The target is a Legionella protein with a bacterial immunoglobulin-like domain.

Target sequence, possibly a single domain of the protein: MLNKLLVTGFTIVSLFVPHYALAQDDSCEVQVAVASPPIGLDQSVAFNVTNDNGLSKSIIMNGGDRPRIIGKLTCSPLPYNISATAYFTPQYEGLSGIRNQPIGECVLKAGPVVLNGSNNSVAVVFPNDFICNH

Starting antibody Fv, with the heavy chain (HC) and light chain (LC) each numbered sequentially: VH: QVQLQQSGAELMNPGASVKISCKSTGYSSTSILIEWVKQRPGHGLEWMGEILLGAPYTNHNEKFKGKAIFTADASSNTAYMELSSLTSEDSAVYYCARANLELDNVMDYWGQGTLVTVSA VL: DVLMTQTPLSLPVSLGDQASISCRSSQTIVNQDGEDLIEWYLQKPGQSPKLLIYKASNRFSGVPDRVSGSGSGTDFTLKISRVEAEDLGVYYCFQSFSRRGTFGGGTKLEIK

Predicted complex (target, then binder):
């Protein structure tokens, strides 16, 4: 005779853990430096830090500048991509708008970098830590 | 909490080389910018240059290029400065200091100094 | 190189006096955010230098309110409103703007 399937209903109690109770840690940073030489005083280097969540921060340094930081980065398991572009520093010649053309586009040799609570900073030096191709 | 501990005093002969160490403790960051400063007896402070631990960056005051070599062991947070071909002009106290990159490279913590004496 | 000229070389005072020390740079030392990259350090007898003031006017942690920095462009001043014994020593200005940082010649603050 008909076997009734006993379905023990269990209620999945979705406990909403309030994610907003956990403070976001934005104390991570990338320390950036330019090796001069080989980078000339007439050159500049744009460092870029990006991730897959759409974060994008950059800093431009001149040849001969002392080290600086790209700070206030979210500390998380999501990796950062670090890239650099070298240019001649523009010699402004009025309102004609001389376009600054890159002379090198480079990516970090080490690949993407995770910055989290136990590893909250990294130092990178252009060009030494970068692969510049194409 | 940051402390910089330098190696002890050195008495050296002219023409020799000396290597001074600067160990950073109490700092949890993986990278440290270290400044080197010279002070001859009766003279002021003179900036010699800097090294970024954990990265291949150094910068010299041109006066000390060829006199001073900056190296580091990033795994031990230790910077080194080697002085070569010593003369009486190299007799000085040598300081290391941490440059704080968040404050545009101000020297907020200093080592105790290392006295180097080069005999006449 | 940026030359930093400090005056006076020696500043004898009585305790409780106001002291004023001048530093003049050979060029402007302003970063791209409009900040003057000058610092003041104190070296007490037998001690390492200590940071007092950065970016012309910011007191470092633990520096008493009687110590202040001011100025812009090429002319900078350190003032001590009421000199105490712990203020005695040699004061150095330093520019951190150029690729090669440079110290001023120093000013010795000493008792008359």
């Amino acid at each position: 005779m008909l076997n009734k399937l006993l379905v023990t209903g269990f209620t999945i109690v979705s406990l909403f853990v309030p994610h907003y109770a956990l403070a976001q840690d934005d104390s991570c940073e990338v320390q950036v430096a330019v090796a001069s030489p080989p980078i000339g005083l007439d050159q500049s280097v744009a460092f870029n830090v990006t991730n897959d969540n759409g974060l994008s921060k950059s800093i431009i340094m001149n040849g001969g500048d002392r080290p600086r930081i790209i700070g206030k980065l979210t500390c998380s398991p999501l990796p950062y991509n670090i890239s650099a572009t070298a240019y001649f520093t523009p010699q402004y010649e009025g309102l004609s708008g001389i376009r600054n053309q890159p002379i090198g586009e480079c990516v970090l040799k080490a690949g993407p970098v995770v910055l989290n609570g136990s590893n909250n900073s990294v130092a990178v030096v252009f060009p030494n830590d970068f692969i510049c191709n194409h | 909490q940051v402390q910089l501990q330098q190696s002890g005093a050195e008495l050296m002969n002219p023409g020799a080389s000396v290597k001074i160490s600067c160990k950073s403790t109490g700092y949890s960051s993986t990278s440290i910018l270290i400044e080197w400063v010279k002070q001859r007896p009766g003279h002021g402070l003179e900036w010699m240059g800097e090294i970024l631990l954990g990265a291949p960056y150094t910068n010299h005051n041109e006066k000390f290029k060829g006199k001073a070599i900056f190296t580091a062991d990033a795994s031990s947070n230790t910077a080194y400065m080697e002085l070569s071909s010593l003369t009486s002009e190299d007799s000085a106290v040598y300081y290391c200091a941490r440059a704080n990159l968040e404050l545009d490279n101000v020297m907020d913590y200093w080592g105790q100094g290392t006295l180097v004496t080069v005999s006449a | 190189d940026v030359l930093m000229t400090q005056t006076p070389l020696s500043l004898p005072v009585s305790l409780g006096d106001q002291a004023s020390i001048s530093c003049r740079s050979s060029q402007t030392i302003v970063n791209q955010d409009g900040e003057d990259l000058i610092e003041w350090y104190l070296q007490k007898p037998g001690q390492s230098p200590k940071l007092l003031i950065y970016k012309a006017s910011n007191r470092f942690s633990g520096v008493p309110d009687r110590v202040s920095g001011s100025g812009s462009g090429t002319d900078f001043t350190l003032k001590i409103s009421r000199v105490e014994a712990e203020d005695l020593g040699v004061y150095y200005c330093f520019q951190s703007f150029s690729r090669r940082g440079t110290f001023g010649g120093g000013t010795k603050l000493e008792i008359k």

All structures and binding effects described here are predicted by computation, and none has been measured.

## Design 1: HC position 57

Tryptophan in place of HC Tyr57, in CDR-H2, ranks about level with the starting design, which remains the incumbent. The tyrosine rests against target Ala33 and Pro67. The larger indole keeps these contacts, reaches target Arg66 and Val125, and hydrogen-bonds to the backbone of Val34. The contacts do not explain why this wider footprint brings no advantage.

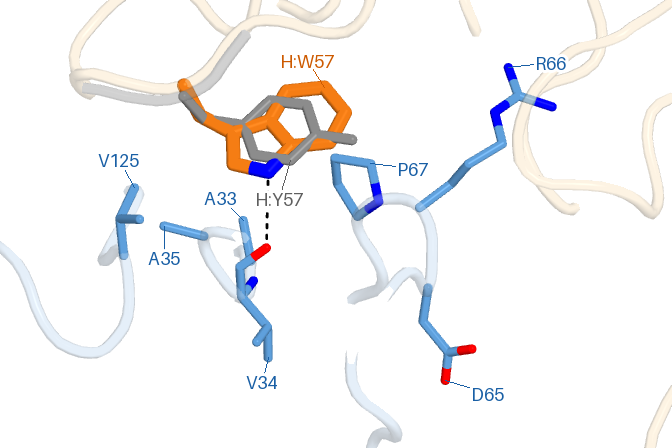
Tryptophan (orange) in place of HC Tyr57 (gray), with target residues in blue, including Ala33, Val34, Arg66 and Pro67. In every panel, a dashed line is a polar contact in that particular model; some don't hold up in repeat predictions, and the text doesn't count them.

## Design 2: HC position 55

Lysine in place of HC Ala55, in CDR-H2, is expected to enhance affinity and gives a new incumbent. Alanine meets only target Ala123. Lysine lies along target Ala123 and Val125, hydrogen-bonds to the Ala123 backbone and forms a salt bridge with Asp129. Its hydrocarbon stem and charged tip seem well matched to a nonpolar strand surface with an acid beside it. The gain comes even though HC Ser29 and HC Thr30 lose their hydrogen bonds to target Ser121, against which the threonine now simply rests.

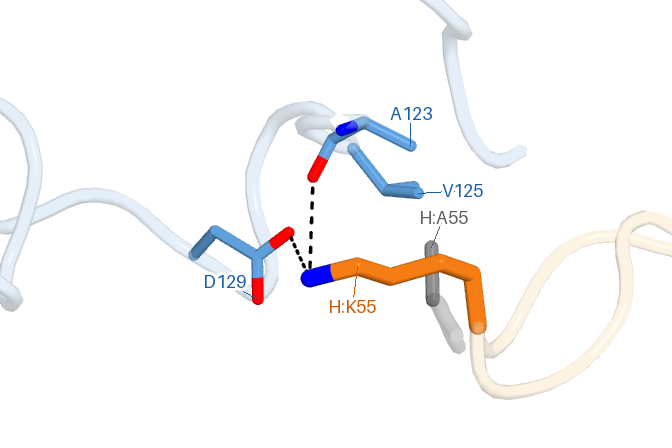
Lysine in place of HC Ala55, with target Ala123, Val125 and Asp129.

## Design 3: HC position 55 and LC position 96

Valine in place of HC Lys55, together with aspartate in place of LC Ser96 in CDR-L3, ranks lower than the incumbent. Valine covers target Ala123, Val124 and Val125 but gives up the salt bridge and backbone hydrogen bond. The backbone of LC Ser96 hydrogen-bonds to target Arg66, whereas the aspartate only grazes that residue despite its complementary charge. HC Thr30 also loses contact with target Ser121. The missing polar bonds are a plausible cause, though the cost cannot be divided between the changes.

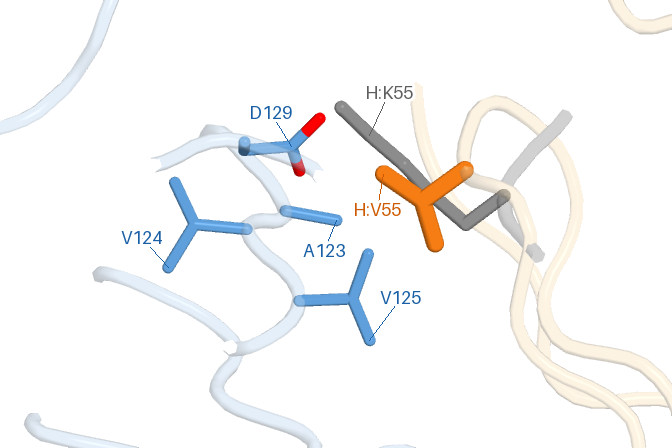
Valine in place of HC Lys55, with target Ala123, Val124, Val125 and Asp129.

## Design 4: HC positions 52 and 102

Threonine in place of HC Leu52 in CDR-H2 and arginine in place of HC Glu102 in CDR-H3 produce a large predicted loss. Arginine turns a like-charge approach to target Glu29 into a salt bridge, but loses the glutamate's contact with target Ile69. The leucine lightly brushes target Gln31, Ala33, Ala123 and Val125, while threonine only skims Pro67. The backbone hydrogen bond from HC Ser31 to target Gln31 also disappears. Either change may be responsible, and an attractive new charge pair does not rescue the combination.

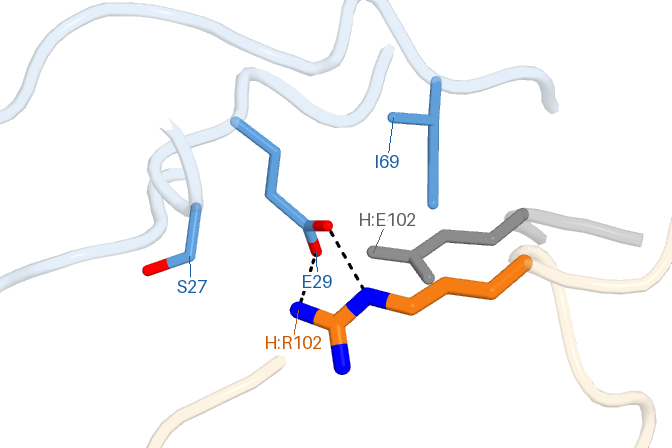
Arginine in place of HC Glu102, with target Ser27, Glu29 and Ile69.

## Design 5: LC position 99

Serine in place of LC Arg99, in CDR-L3, leaves the ranking essentially unchanged and is not kept. Arginine lies against target Leu41 and Gly64, whereas serine makes only glancing contact with Gly64 and Arg66. The long side chain's packing therefore appears to contribute little.

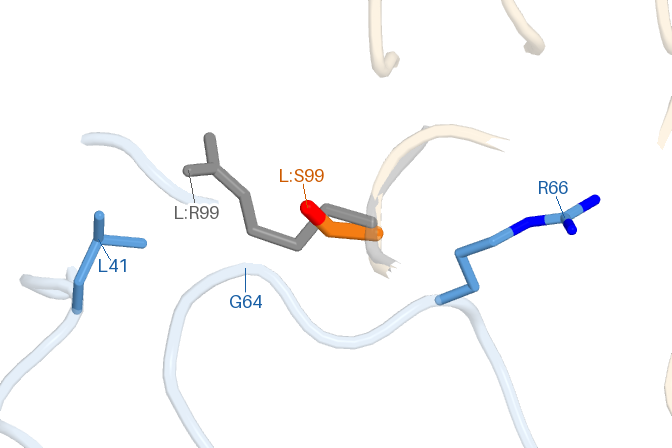
Serine in place of LC Arg99, with target Leu41, Gly64 and Arg66.

## Design 6: HC positions 31 and 35

Tyrosine in place of HC Ser31 and histidine in place of HC Glu35, both in CDR-H1, are expected to reduce affinity sharply. Tyrosine reaches target Ala123, but the backbone hydrogen bond to target Gln31 is lost. Histidine scarcely meets target Arg66, with which the glutamate forms a salt bridge. Elsewhere, HC Lys55 settles against target Asp129 and HC Thr30 parts from target Ser121. Depriving the arginine of a countercharge is a likely cost, although neither change is tested alone.

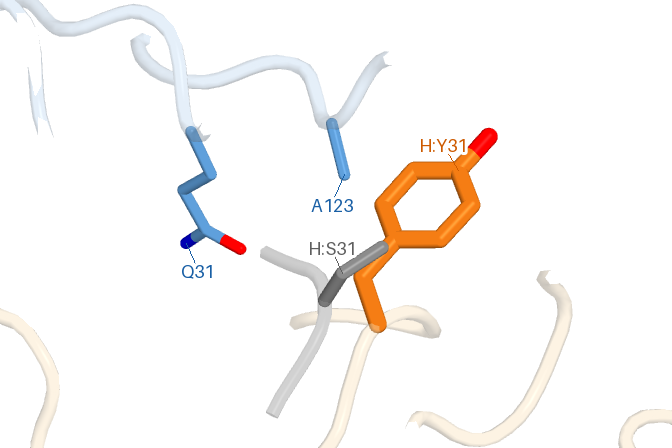
Tyrosine in place of HC Ser31, with target Gln31 and Ala123.

## Design 7: HC position 30

Histidine in place of HC Thr30, in CDR-H1, is expected neither to help nor to hurt, and the incumbent stands. Both residues sit against target Ser121, and the imidazole ring finds no new steady partner.

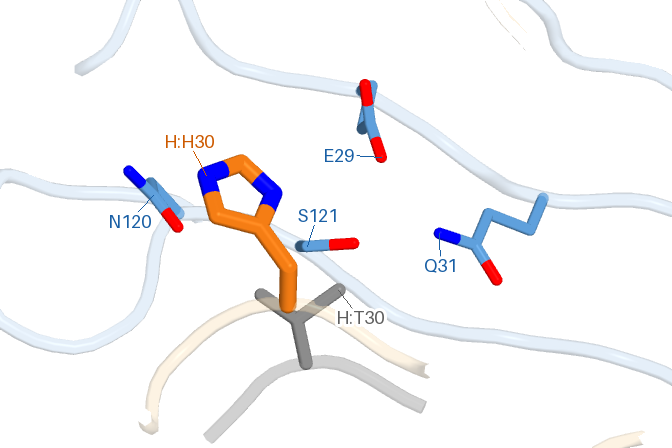
Histidine in place of HC Thr30, with target Glu29, Gln31, Asn120 and Ser121.

## Design 8: HC position 105

Leucine in place of HC Asn105, in CDR-H3, is a predicted gain and joins HC Lys55 in the incumbent. Asparagine hydrogen-bonds to the backbone of target Pro67. Leucine gives up that bond and leans on target Arg66, while nearby HC Leu101 gains contact with target Arg68. An arginine offers a hydrocarbon stem as well as a charge, and covering it may be worth more than a hydrogen bond from an amide that must first shed water.

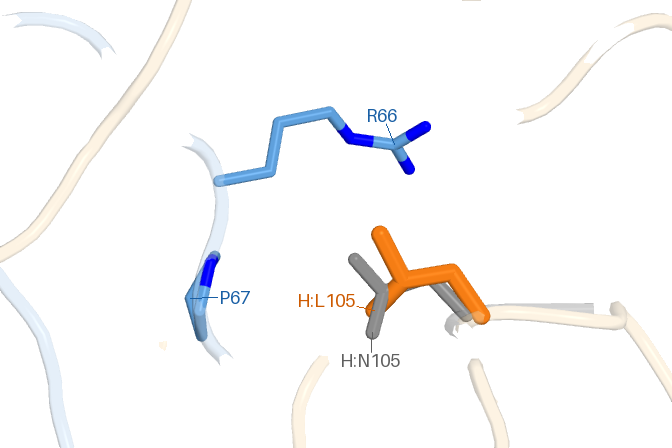
Leucine in place of HC Asn105, with target Arg66 and Pro67.

## Design 9: HC position 57 again

Tryptophan in place of HC Tyr57, now alongside HC Lys55 and HC Leu105, ranks about even with the incumbent and is set aside. Beyond the tyrosine's contacts with target Ala33 and Pro67, it meets Ala35, Arg66 and Val125 and hydrogen-bonds to the Val34 backbone. Meanwhile HC Pro56 loses target Val125, and HC Leu101 loses target Arg68. These losses might offset the additions, but design 1 is neutral without them, so tyrosine may already supply what this site rewards.

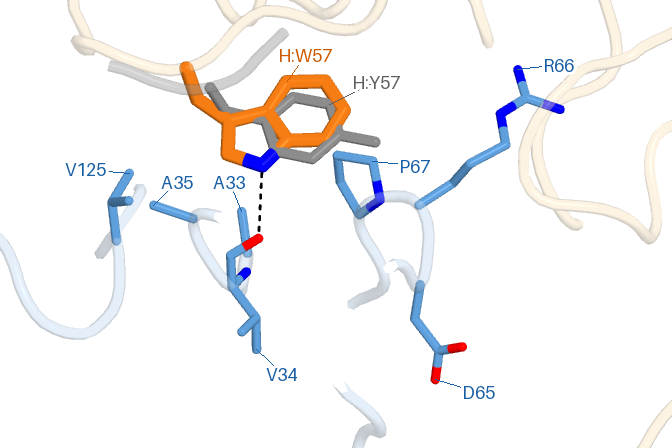
Tryptophan in place of HC Tyr57, with target residues including Ala33, Val34, Ala35, Pro67 and Val125.

## Design 10: HC position 55 again

With isoleucine in place of HC Lys55, the design ranks far lower. Like valine, isoleucine covers target Ala123, Val124 and Val125, but its side chain can neither pair with Asp129 nor hydrogen-bond to the Ala123 backbone. HC Leu101 also loses contact with target Arg68. Read with design 2, this single change suggests that lysine's value lies in its charged tip, for which nonpolar bulk is no substitute.

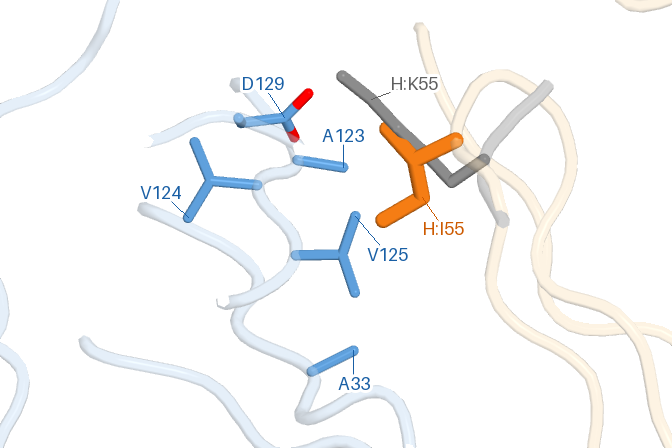
Isoleucine in place of HC Lys55, with target Ala33, Ala123, Val124, Val125 and Asp129.

## Design 11: HC positions 30 and 56

Glycine in place of HC Thr30, combined with valine in place of HC Pro56 in CDR-H2, is expected to help, and both enter the incumbent. Where threonine merely rests on target Ser121, glycine makes a backbone-to-backbone hydrogen bond with it. Valine retains the proline's contact with target Asn128 but not with Val125. Both changes relax backbone restrictions, which may let the loops fit the target better, but neither can be credited alone.

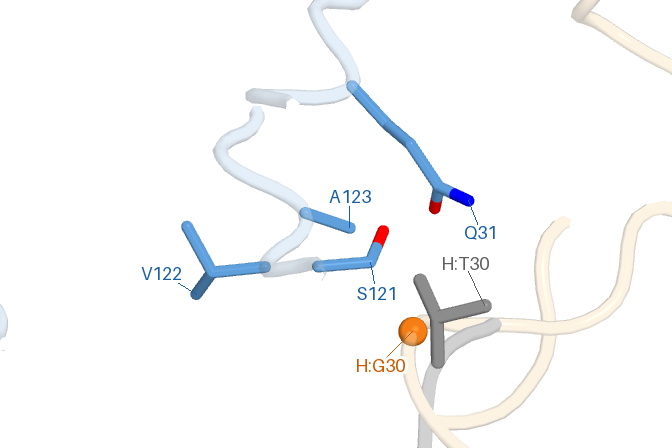
Glycine in place of HC Thr30, with target Gln31, Ser121, Val122 and Ala123.

## Design 12: HC position 52 and LC position 99

Glutamine in place of HC Leu52 and isoleucine in place of LC Arg99 are expected to hurt considerably. Glutamine trades faint contacts with target Ala33, Ala123 and Val125 for a hydrogen bond to Gln31, and HC Gly30 loses its bond to target Ser121. Isoleucine meets target Gly64 just as arginine does. Because LC position 99 tolerates serine, suspicion falls on placing a polar amide beside a nonpolar patch, though the paired changes leave this unproven.

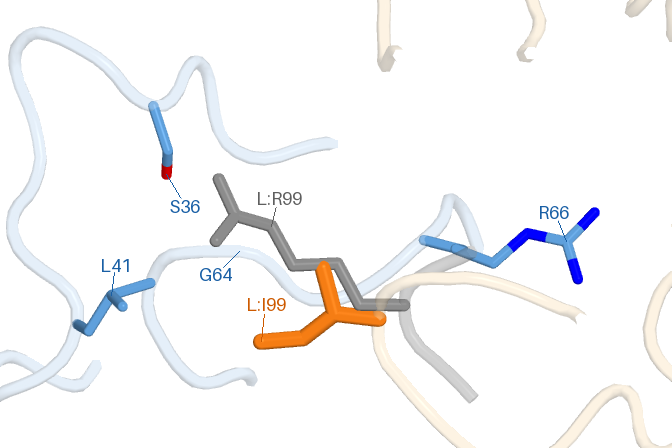
Isoleucine in place of LC Arg99, with target Ser36, Leu41, Gly64 and Arg66.

## Design 13: HC position 28 and LC position 97

Threonine in place of HC Ser28 in CDR-H1 and leucine in place of LC Phe97 in CDR-L3 make no clear difference to the ranking and are not retained. Neither position holds a steady contact with the target, before or after. Hydrogen bonds appear from LC Gln32 to target Arg68 and from the LC Ser96 backbone to target Arg66, without evident benefit.

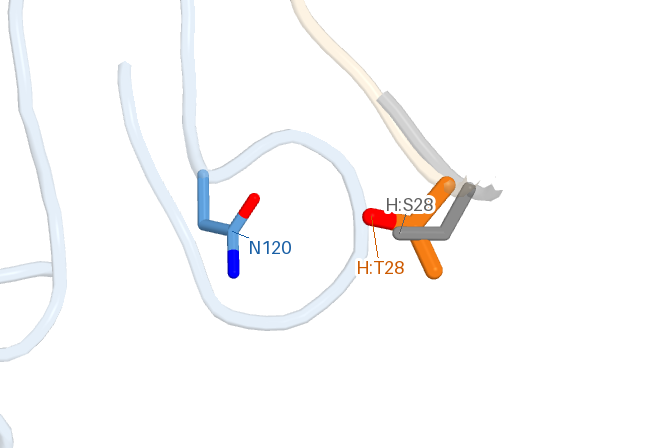
Threonine in place of HC Ser28, with target Asn120.

## Design 14: LC positions 32 and 99

Aspartate in place of LC Gln32 in CDR-L1, with serine in place of LC Arg99, is predicted to be roughly neutral, so the incumbent stays. The glutamine has no steady target contact, and aspartate only brushes target Arg68, forming no salt bridge. Serine exchanges packing against target Gly64 for slight contact with Gly64 and Arg66. Both positions seem peripheral to recognition.

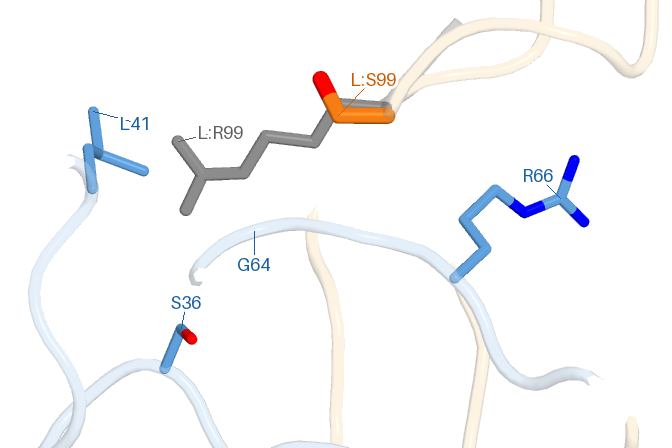
Serine in place of LC Arg99, with target Ser36, Leu41, Gly64 and Arg66.

## The resulting design

Design 11 is the best overall, ranking far higher than the start, and its interface is predicted with confidence. It carries glycine in place of HC Thr30, lysine in place of HC Ala55, valine in place of HC Pro56 and leucine in place of HC Asn105.

Final sequence: VH: QVQLQQSGAELMNPGASVKISCKSTGYSSGSILIEWVKQRPGHGLEWMGEILLGKVYTNHNEKFKGKAIFTADASSNTAYMELSSLTSEDSAVYYCARANLELDLVMDYWGQGTLVTVSA VL: DVLMTQTPLSLPVSLGDQASISCRSSQTIVNQDGEDLIEWYLQKPGQSPKLLIYKASNRFSGVPDRVSGSGSGTDFTLKISRVEAEDLGVYYCFQSFSRRGTFGGGTKLEIK

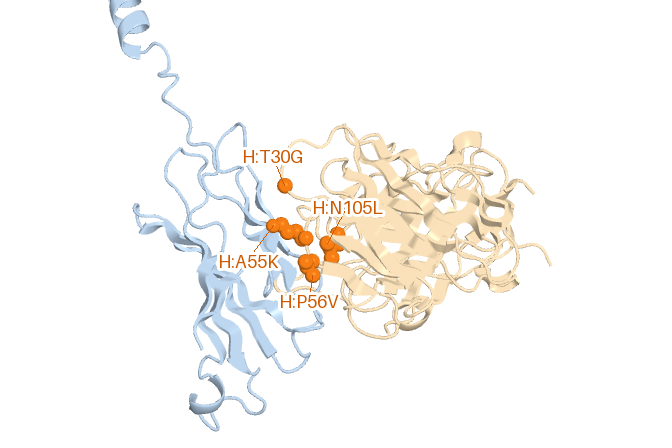
The final complex, with the target in pale blue, the antibody in pale orange and the side chains that differ from the start as orange spheres.

## What the target wants from a binder

The predictions favor an interface carried by the heavy chain. The clearest preferences are for a long, positively charged side chain at HC 55, crossing target Ala123 and Val125 to reach Asp129, and for leucine at HC 105 against target Arg66. That arginine also forms salt bridges with HC Glu35 and HC Glu50, while HC Leu33, HC Leu101 and an aromatic ring at HC 57 gather around target Pro67. Glycine at HC 30, bonded to the target Ser121 backbone, and valine at HC 56, beside target Asn128, are favored as a pair.

The predictions disfavor branched nonpolar residues at HC 55. With less certainty, because the evidence comes from paired changes, they also argue against a polar residue at HC 52, a bulky one at HC 31, removal of the acid at HC 35 and charge reversal at HC 102. Enlarging the ring at HC 57 brings no predicted gain, nor does any design with a light-chain change, so an added contact is not in itself a reason to expect tighter binding.